Changing a minibinder against a CatB-related O-acetyltransferase

The target was a CatB-related O-acetyltransferase from Escherichia coli.

Target sequence: KSVSWQHHLSFPTCHFSGNIRIGRFCSIASNVKIMGGNHPLNRFTTHMMTYNGEFDKFAMSEFERSWTLKPFITKPENPIIGNDVWIGNDVVLKGGIAIGDGAVIAANSVVTKDVPPYAIVAGVPAKIIRFRFDSNVIDELLRIKWWNYNYSDLPDNNKCDDINYFVEEMNRLISDGNIQERDYKKFNLSEVFRGL

Starting binder: GRRIHTFTIDQASEIDSTINSDEIRDWTRDIVLDMYGTDDEKIIEKALKRVRKELKEIKKQVKPNDIVELVVEYESN

The two are predicted to dock like this:
Amino acid sequence: KSVSWQHHLSFPTCHFSGNIRIGRFCSIASNVKIMGGNHPLNRFTTHMMTYNGEFDKFAMSEFERSWTLKPFITKPENPIIGNDVWIGNDVVLKGGIAIGDGAVIAANSVVTKDVPPYAIVAGVPAKIIRFRFDSNVIDELLRIKWWNYNYSDLPDNNKCDDINYFVEEMNRLISDGNIQERDYKKFNLSEVFRGL
Amino acid sequence: GRRIHTFTIDQASEIDSTINSDEIRDWTRDIVLDMYGTDDEKIIEKALKRVRKELKEIKKQVKPNDIVELVVEYESN
Repeated sequence: KSVSWQHHLSFPTCHFSGNIRIGRFCSIASNVKIMGGNHPLNRFTTHMMTYNGEFDKFAMSEFERSWTLKPFITKPENPIIGNDVWIGNDVVLKGGIAIGDGAVIAANSVVTKDVPPYAIVAGVPAKIIRFRFDSNVIDELLRIKWWNYNYSDLPDNNKCDDINYFVEEMNRLISDGNIQERDYKKFNLSEVFRGL
Repeated sequence: GRRIHTFTIDQASEIDSTINSDEIRDWTRDIVLDMYGTDDEKIIEKALKRVRKELKEIKKQVKPNDIVELVVEYESN
């Protein structure tokens, strides 16, 4: 069952961990994953024996021999997911990629590169199928950033499928001063986590 | 490298429900794990108690409809 909301994720079958930055009004379906950790391709082996601490411990405990480890960064960076993003079931995301505002990722896709705003991508590896709107509309939506407003203040939903009306009405509301962005307050809690 | 963790409360009127939520606990746990390499529940609870205290203070400084973002930054090796 997919659930669609600002900051709403389907966690029952998602394998996301940690602090994945996800924008507002995203629809993320079940079983969406981030690719596993990296392995070295240019070492004599891809195996963790060259960098994982269990293997110098094992060499000493089992054989009384030293085994020098060479550091390797295995943890992928988390992807960054924008606003108004729809991710279908069973999608796999490579770490460190950015998924642009308004993007759509078809079910069962493997996404290995950044996804432009409002692009619809599919496949293994995922490729751009098309964009949701013409480029001028996309530019306007990215300038408007409707997700920064109270959704109950947005243009009447009776014309939700007329994107040109939406853009025109939003621009009018903004220029007339009849709609305002919500206030955004940041608080730094870094010191809270020190000294534990 | 530089690590950044964020938690967004979509409107400040939700702070009271956020204080005891699983989401804020999971966010706190992930930071403790990322920053200290531990999932020790005593350490996580200590951090969480501090986060909850900060949320109560933040509630006094914001309007009900404000978007509230918590930010944690630190350097890791």

All structures and outcomes here were computed by prediction, and none was measured.

The first round made I58→L in the binder's third helix, where isoleucine lay against target F187. The modelled interface was essentially unchanged, and the starting design remained the running best. Leucine kept that contact, suggesting that either isomer could cover the aromatic ring.

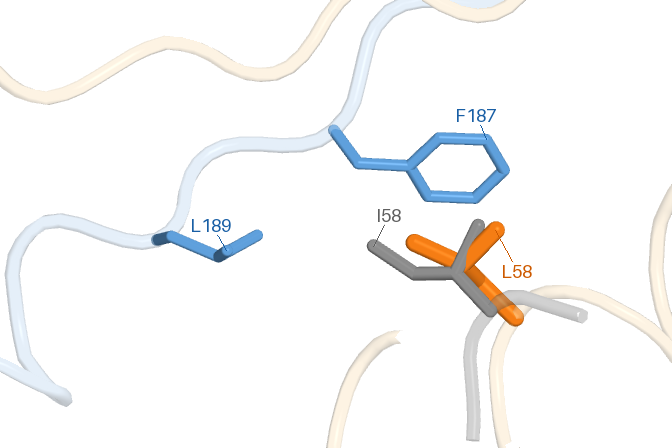
I58→L near target F187 and L189, with the old side chain gray, the new one orange and target residues blue. Dashes in these pictures mark polar contacts in a single prediction; the description keeps to bonds found in a majority of the models.

Next came D10→E, in a binder loop. Aspartate formed a salt bridge and a backbone hydrogen bond with target R182. Predicted stability hardly moved, so the change was set aside. The longer glutamate kept both interactions and reached target R24 and H8, without evident benefit.

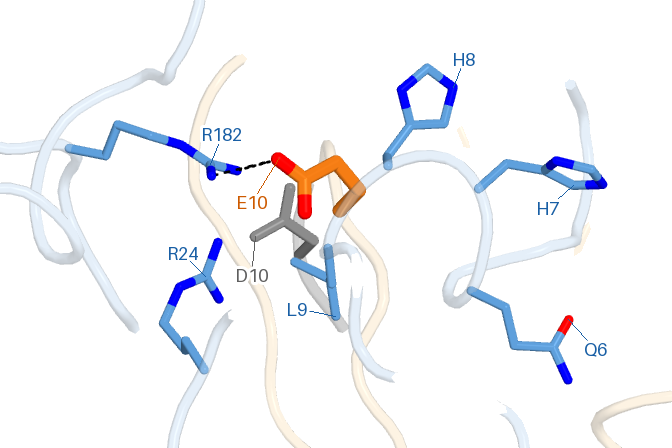
D10→E with target H8, R24 and R182.

Q11→Y replaced the neighboring glutamine, which only grazed target R182. This was predicted to stabilize the complex and became the running best. Tyrosine rested against target Y151 and R182, its broad ring probably covering surface that glutamine left open. Binder N65 also gained a hydrogen bond to target N150, and binder D66 a salt bridge to target K185.

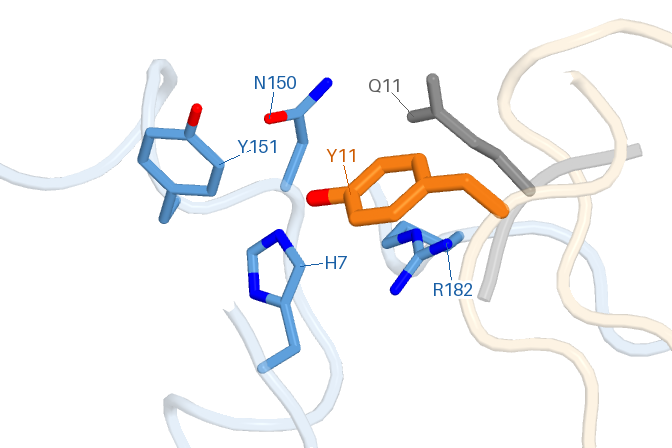
Q11→Y with target N150, Y151 and R182.

D10→E was then tried beside Y11, where aspartate touched target H8 and hydrogen-bonded through its backbone to target R182. The modelled interface improved, and E10 joined the running best. Glutamate formed salt bridges with target R24 and R182, lay against F25 and paired its backbone with that of P12. Its value apparently depended on its neighbor, perhaps because tyrosine positioned the loop.

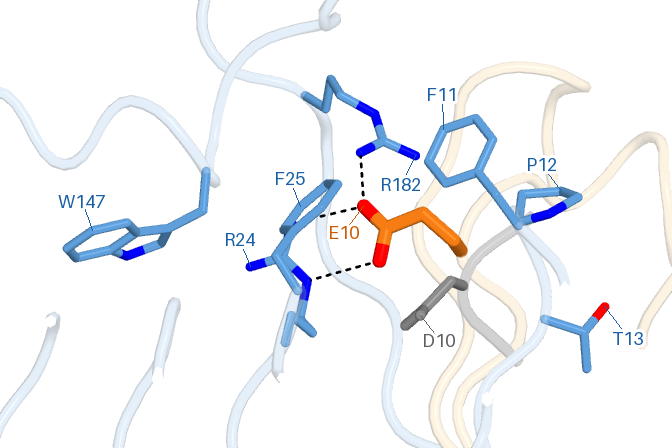
D10→E with target P12, R24, F25 and R182.

E14→Q removed the charge from a binder loop residue resting on target P12. The modelled interface deteriorated, and E14 stayed. Glutamine only brushed target P12 and T13, while binder E10 lost target F25. Looser loop packing may have been responsible, since the glutamate had no salt bridge with the target to lose.

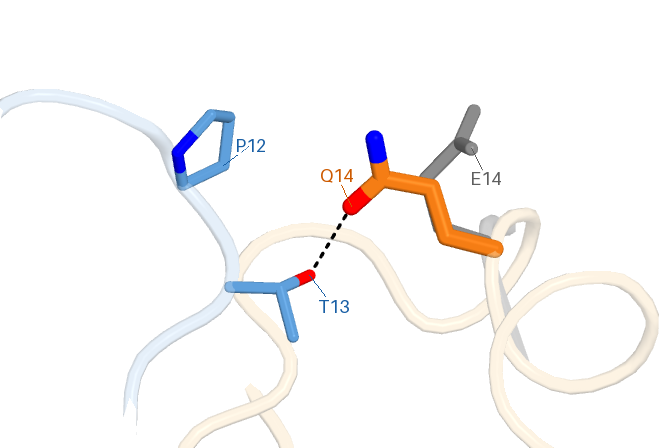
E14→Q beside target P12 and T13.

The following round combined R2→I + Y11→D. Binder R2, in the first strand, scarcely reached target N78, whereas Y11 nestled against target F11, P12, Y151 and R182. The pair was predicted to destabilize the complex greatly and was discarded. The binder shifted, with I2 touching target S17 and D11 taking a salt bridge to target R182, which binder E10 lost. Removing the ring was a plausible cause, though neither change was tested alone.

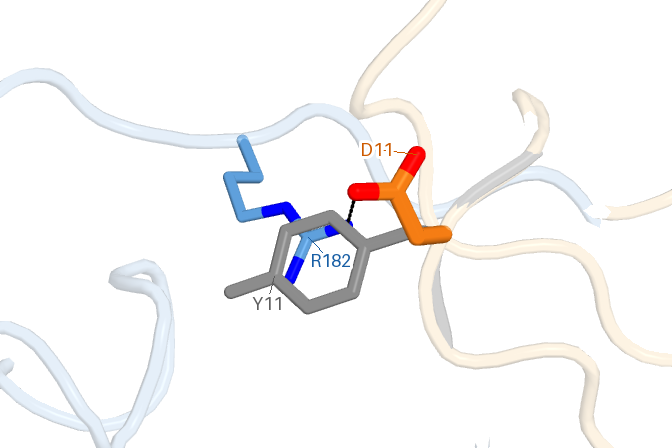
Y11→D near target R182, with the old binder overlaid on the new pose.

I43→V shortened a side chain in the binder's third helix that contacted target L196. The modelled interface was about the same, and I43 was retained. Valine still reached the leucine, so the extra carbon seemed dispensable.

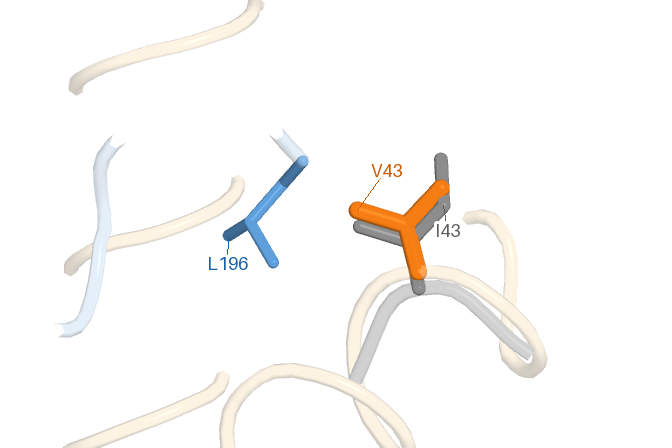
I43→V beside target L196.

In I58→P + E73→P, the binder's isoleucine had covered target F187, and its glutamate, in the second strand, had made a backbone hydrogen bond to target S190. Together the prolines were predicted to destabilize the complex, and neither was kept. P73 preserved the hydrogen bond, but P58 had no consistent target contact. The binder moved, and its Y11 left target Y151. Proline lacks a backbone NH and can distort both helices and strands, so either change could have contributed.

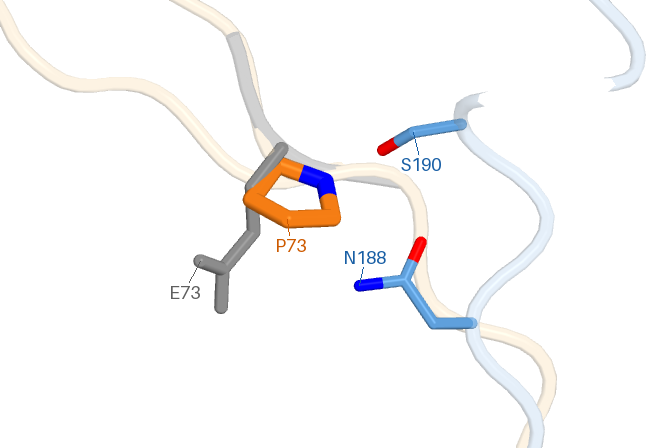
E73→P near target N188 and S190, with the old binder overlaid on the new pose.

V68→Y enlarged a residue in the binder's second strand that sat against target F187. The modelled interface deteriorated sharply, so valine stayed. Tyrosine still touched F187, but the pose changed, separating binder E10 from target F25, Y11 from target Y151 and V62 from target K185. The ring was probably too bulky for this site.

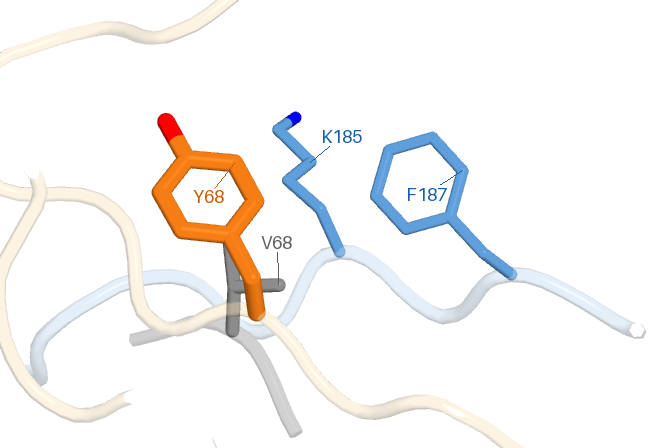
V68→Y with target K185 and F187.

E10→Q neutralized the binder glutamate that bridged target R24 and R182 and contacted P12 and F25. A large destabilization was predicted, and the change was dropped. Glutamine touched target R24 and kept the backbone bond to R182, but lost the salt bridges and the P12 and F25 contacts. Since the two side chains are similar in size, the negative charge likely mattered.

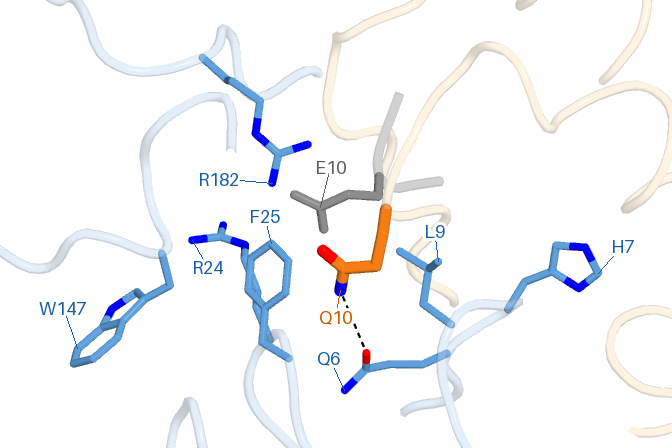
E10→Q with target R24, F25 and R182.

Y11→E put an acid in place of the binder ring lying on target F11, P12, Y151 and R182. The modelled interface deteriorated greatly, leaving the running best as it was. Glutamate barely reached target R182, and binder E10 lost target F25. A nearby arginine was evidently not enough to make an acid suitable here.

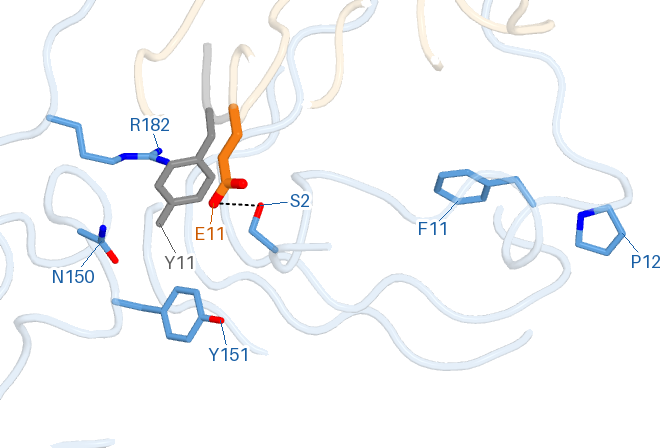
Y11→E with target F11, P12, Y151 and R182.

Y11→S exchanged the same ring, with the same contacts, for a small polar side chain. This too was predicted to destabilize the complex severely and was rejected. Serine only skimmed target R182, and binder E10, N65 and D66 lost their links to target F25, N150 and K185, respectively. Serine is uncharged, so the common problem at this position was probably the missing ring.

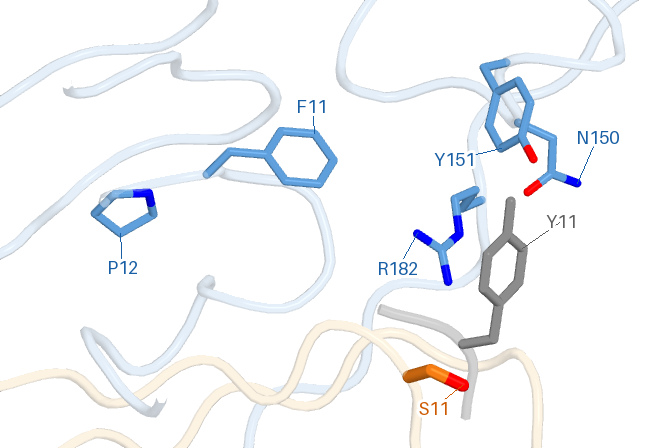
Y11→S with target F11, P12, Y151 and R182.

F7→M altered the binder's first strand, where phenylalanine leaned on target H15. The modelled interface deteriorated, and F7 remained. Methionine found no lasting target contact, and binder E10 and Y11 lost target F25 and Y151, respectively. A flat ring may have braced the strand and following loop better than a flexible chain.

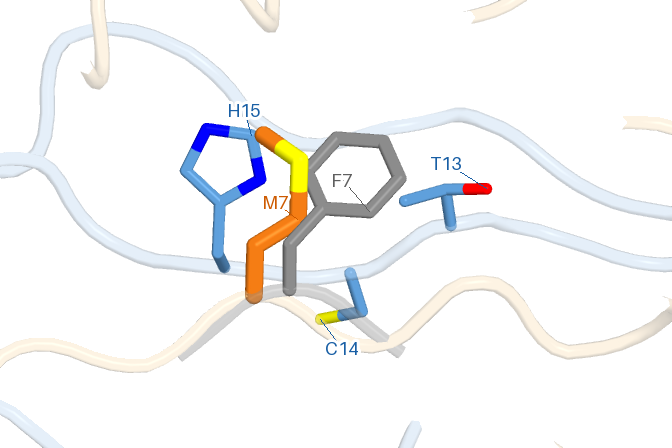
F7→M beside target T13, C14 and H15.

T8→I + E14→L made two binder positions hydrophobic. Threonine, in the first strand, paired its backbone with target C14 and touched R24, while glutamate rested on target P12. The combination was predicted to stabilize the complex and became the running best. I8 kept its predecessor's interactions and added packing against target C14, and L14 stayed on target P12. Along the strand, binder R2, H5 and I9 gained contacts with target N19, S17 and T13, respectively. Better nonpolar packing may have seated the strand, but the credit could not be divided between the changes.

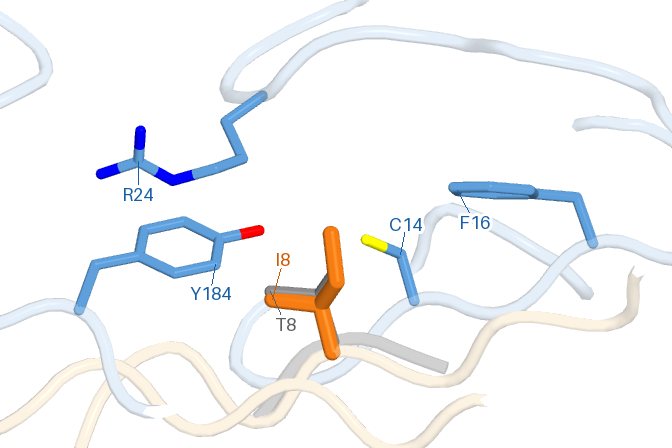
T8→I with target C14, F16 and R24.

The next round was F7→M + E23→M. Binder F7 now touched target T13 and H15, and E23, in the second helix, also touched target H15. The modelled interface deteriorated steeply, and both were discarded. Neither methionine held a target contact, and the binder's first strand lost interactions with target S17 and N19. This fitted the earlier F7→M result, though the share due to E23→M was unknown.

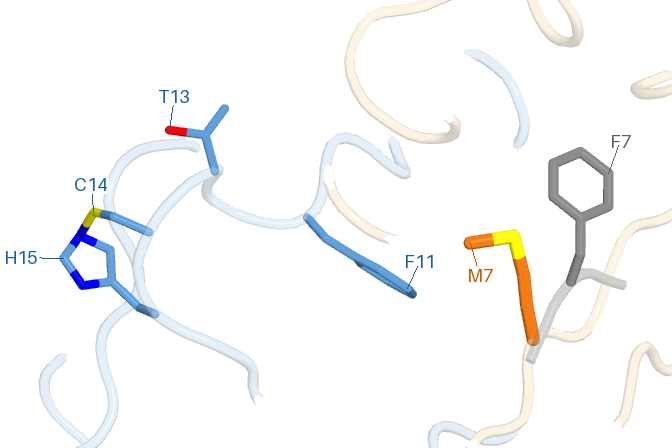
F7→M with target T13, C14 and H15.

E23→M + D30→E changed two acids in the binder's second helix, the first contacting target H15 and the second just grazing target H15 and S17. The prediction was a strongly destabilized complex, so the running best stood. M23 lost the histidine, and E30 only brushed target S17 and G18. The binder shifted, and its T6 lost backbone pairing with target F16. Both rounds containing E23→M suggested that the glutamate helped hold this region, but neither isolated it.

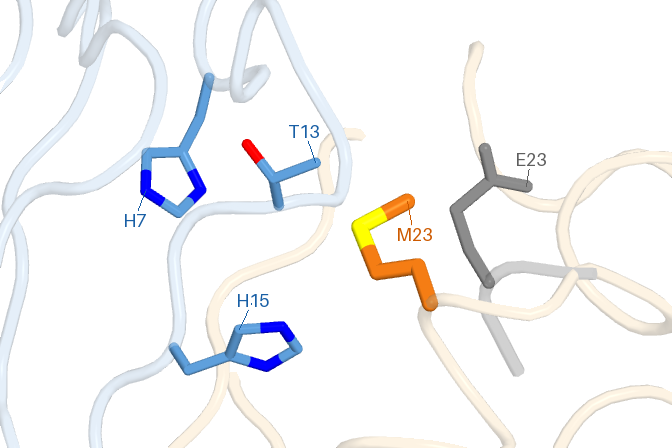
E23→M near target T13 and H15.

R2→K + A47→S involved the binder arginine whose backbone bonded to target N19, and a third-helix alanine lying against target F193 and L196. The modelled interface showed no clear change, and the pair was not carried forward. K2 kept the bond, as expected for a backbone interaction. S47 touched only target F193, and binder Y36 lost its bond to target G195, apparently at little net cost.

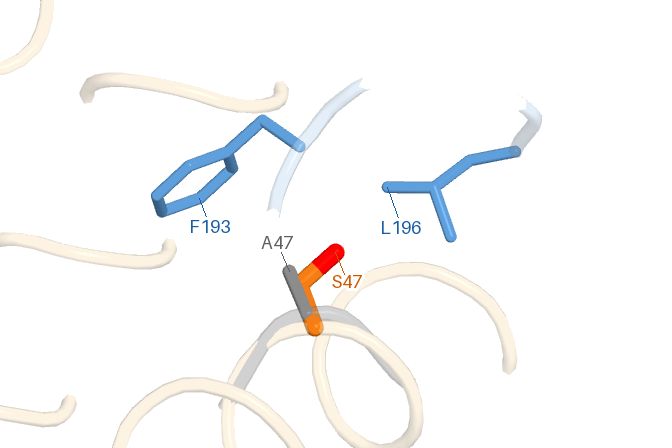
A47→S beside target F193 and L196.

The best design overall carried T8→I + D10→E + Q11→Y + E14→L, and its modelled interface was greatly improved over the start.

Final binder: GRRIHTFIIEYASLIDSTINSDEIRDWTRDIVLDMYGTDDEKIIEKALKRVRKELKEIKKQVKPNDIVELVVEYESN

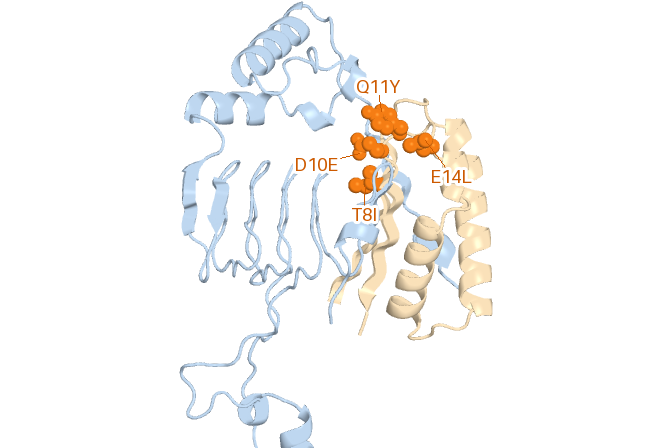
The final complex, with the target pale blue, the binder pale orange and the changed side chains as orange spheres.

The predictions favored a binder that paired its first strand with the target's C14 to N19 stretch and its second with D183 to L189, while hydrophobic helix residues covered target F193 and L196. In the loop after the first strand, they favored an aromatic ring at binder position 11 against target F11, Y151 and R182, together with glutamate at 10 to reach target R24 and R182. They also favored phenylalanine at binder position 7 against target H15, hydrophobic residues at 8 and 14 as a pair, and compact valine at 68 against target F187. Similar aliphatic residues were tolerated at binder positions 43 and 58. The changes to avoid were removing the rings at 7 or 11, neutralizing 10, placing glutamine at 14 and crowding 68, with more tentative warnings against methionine at 23 and prolines in the contacting helix and strand.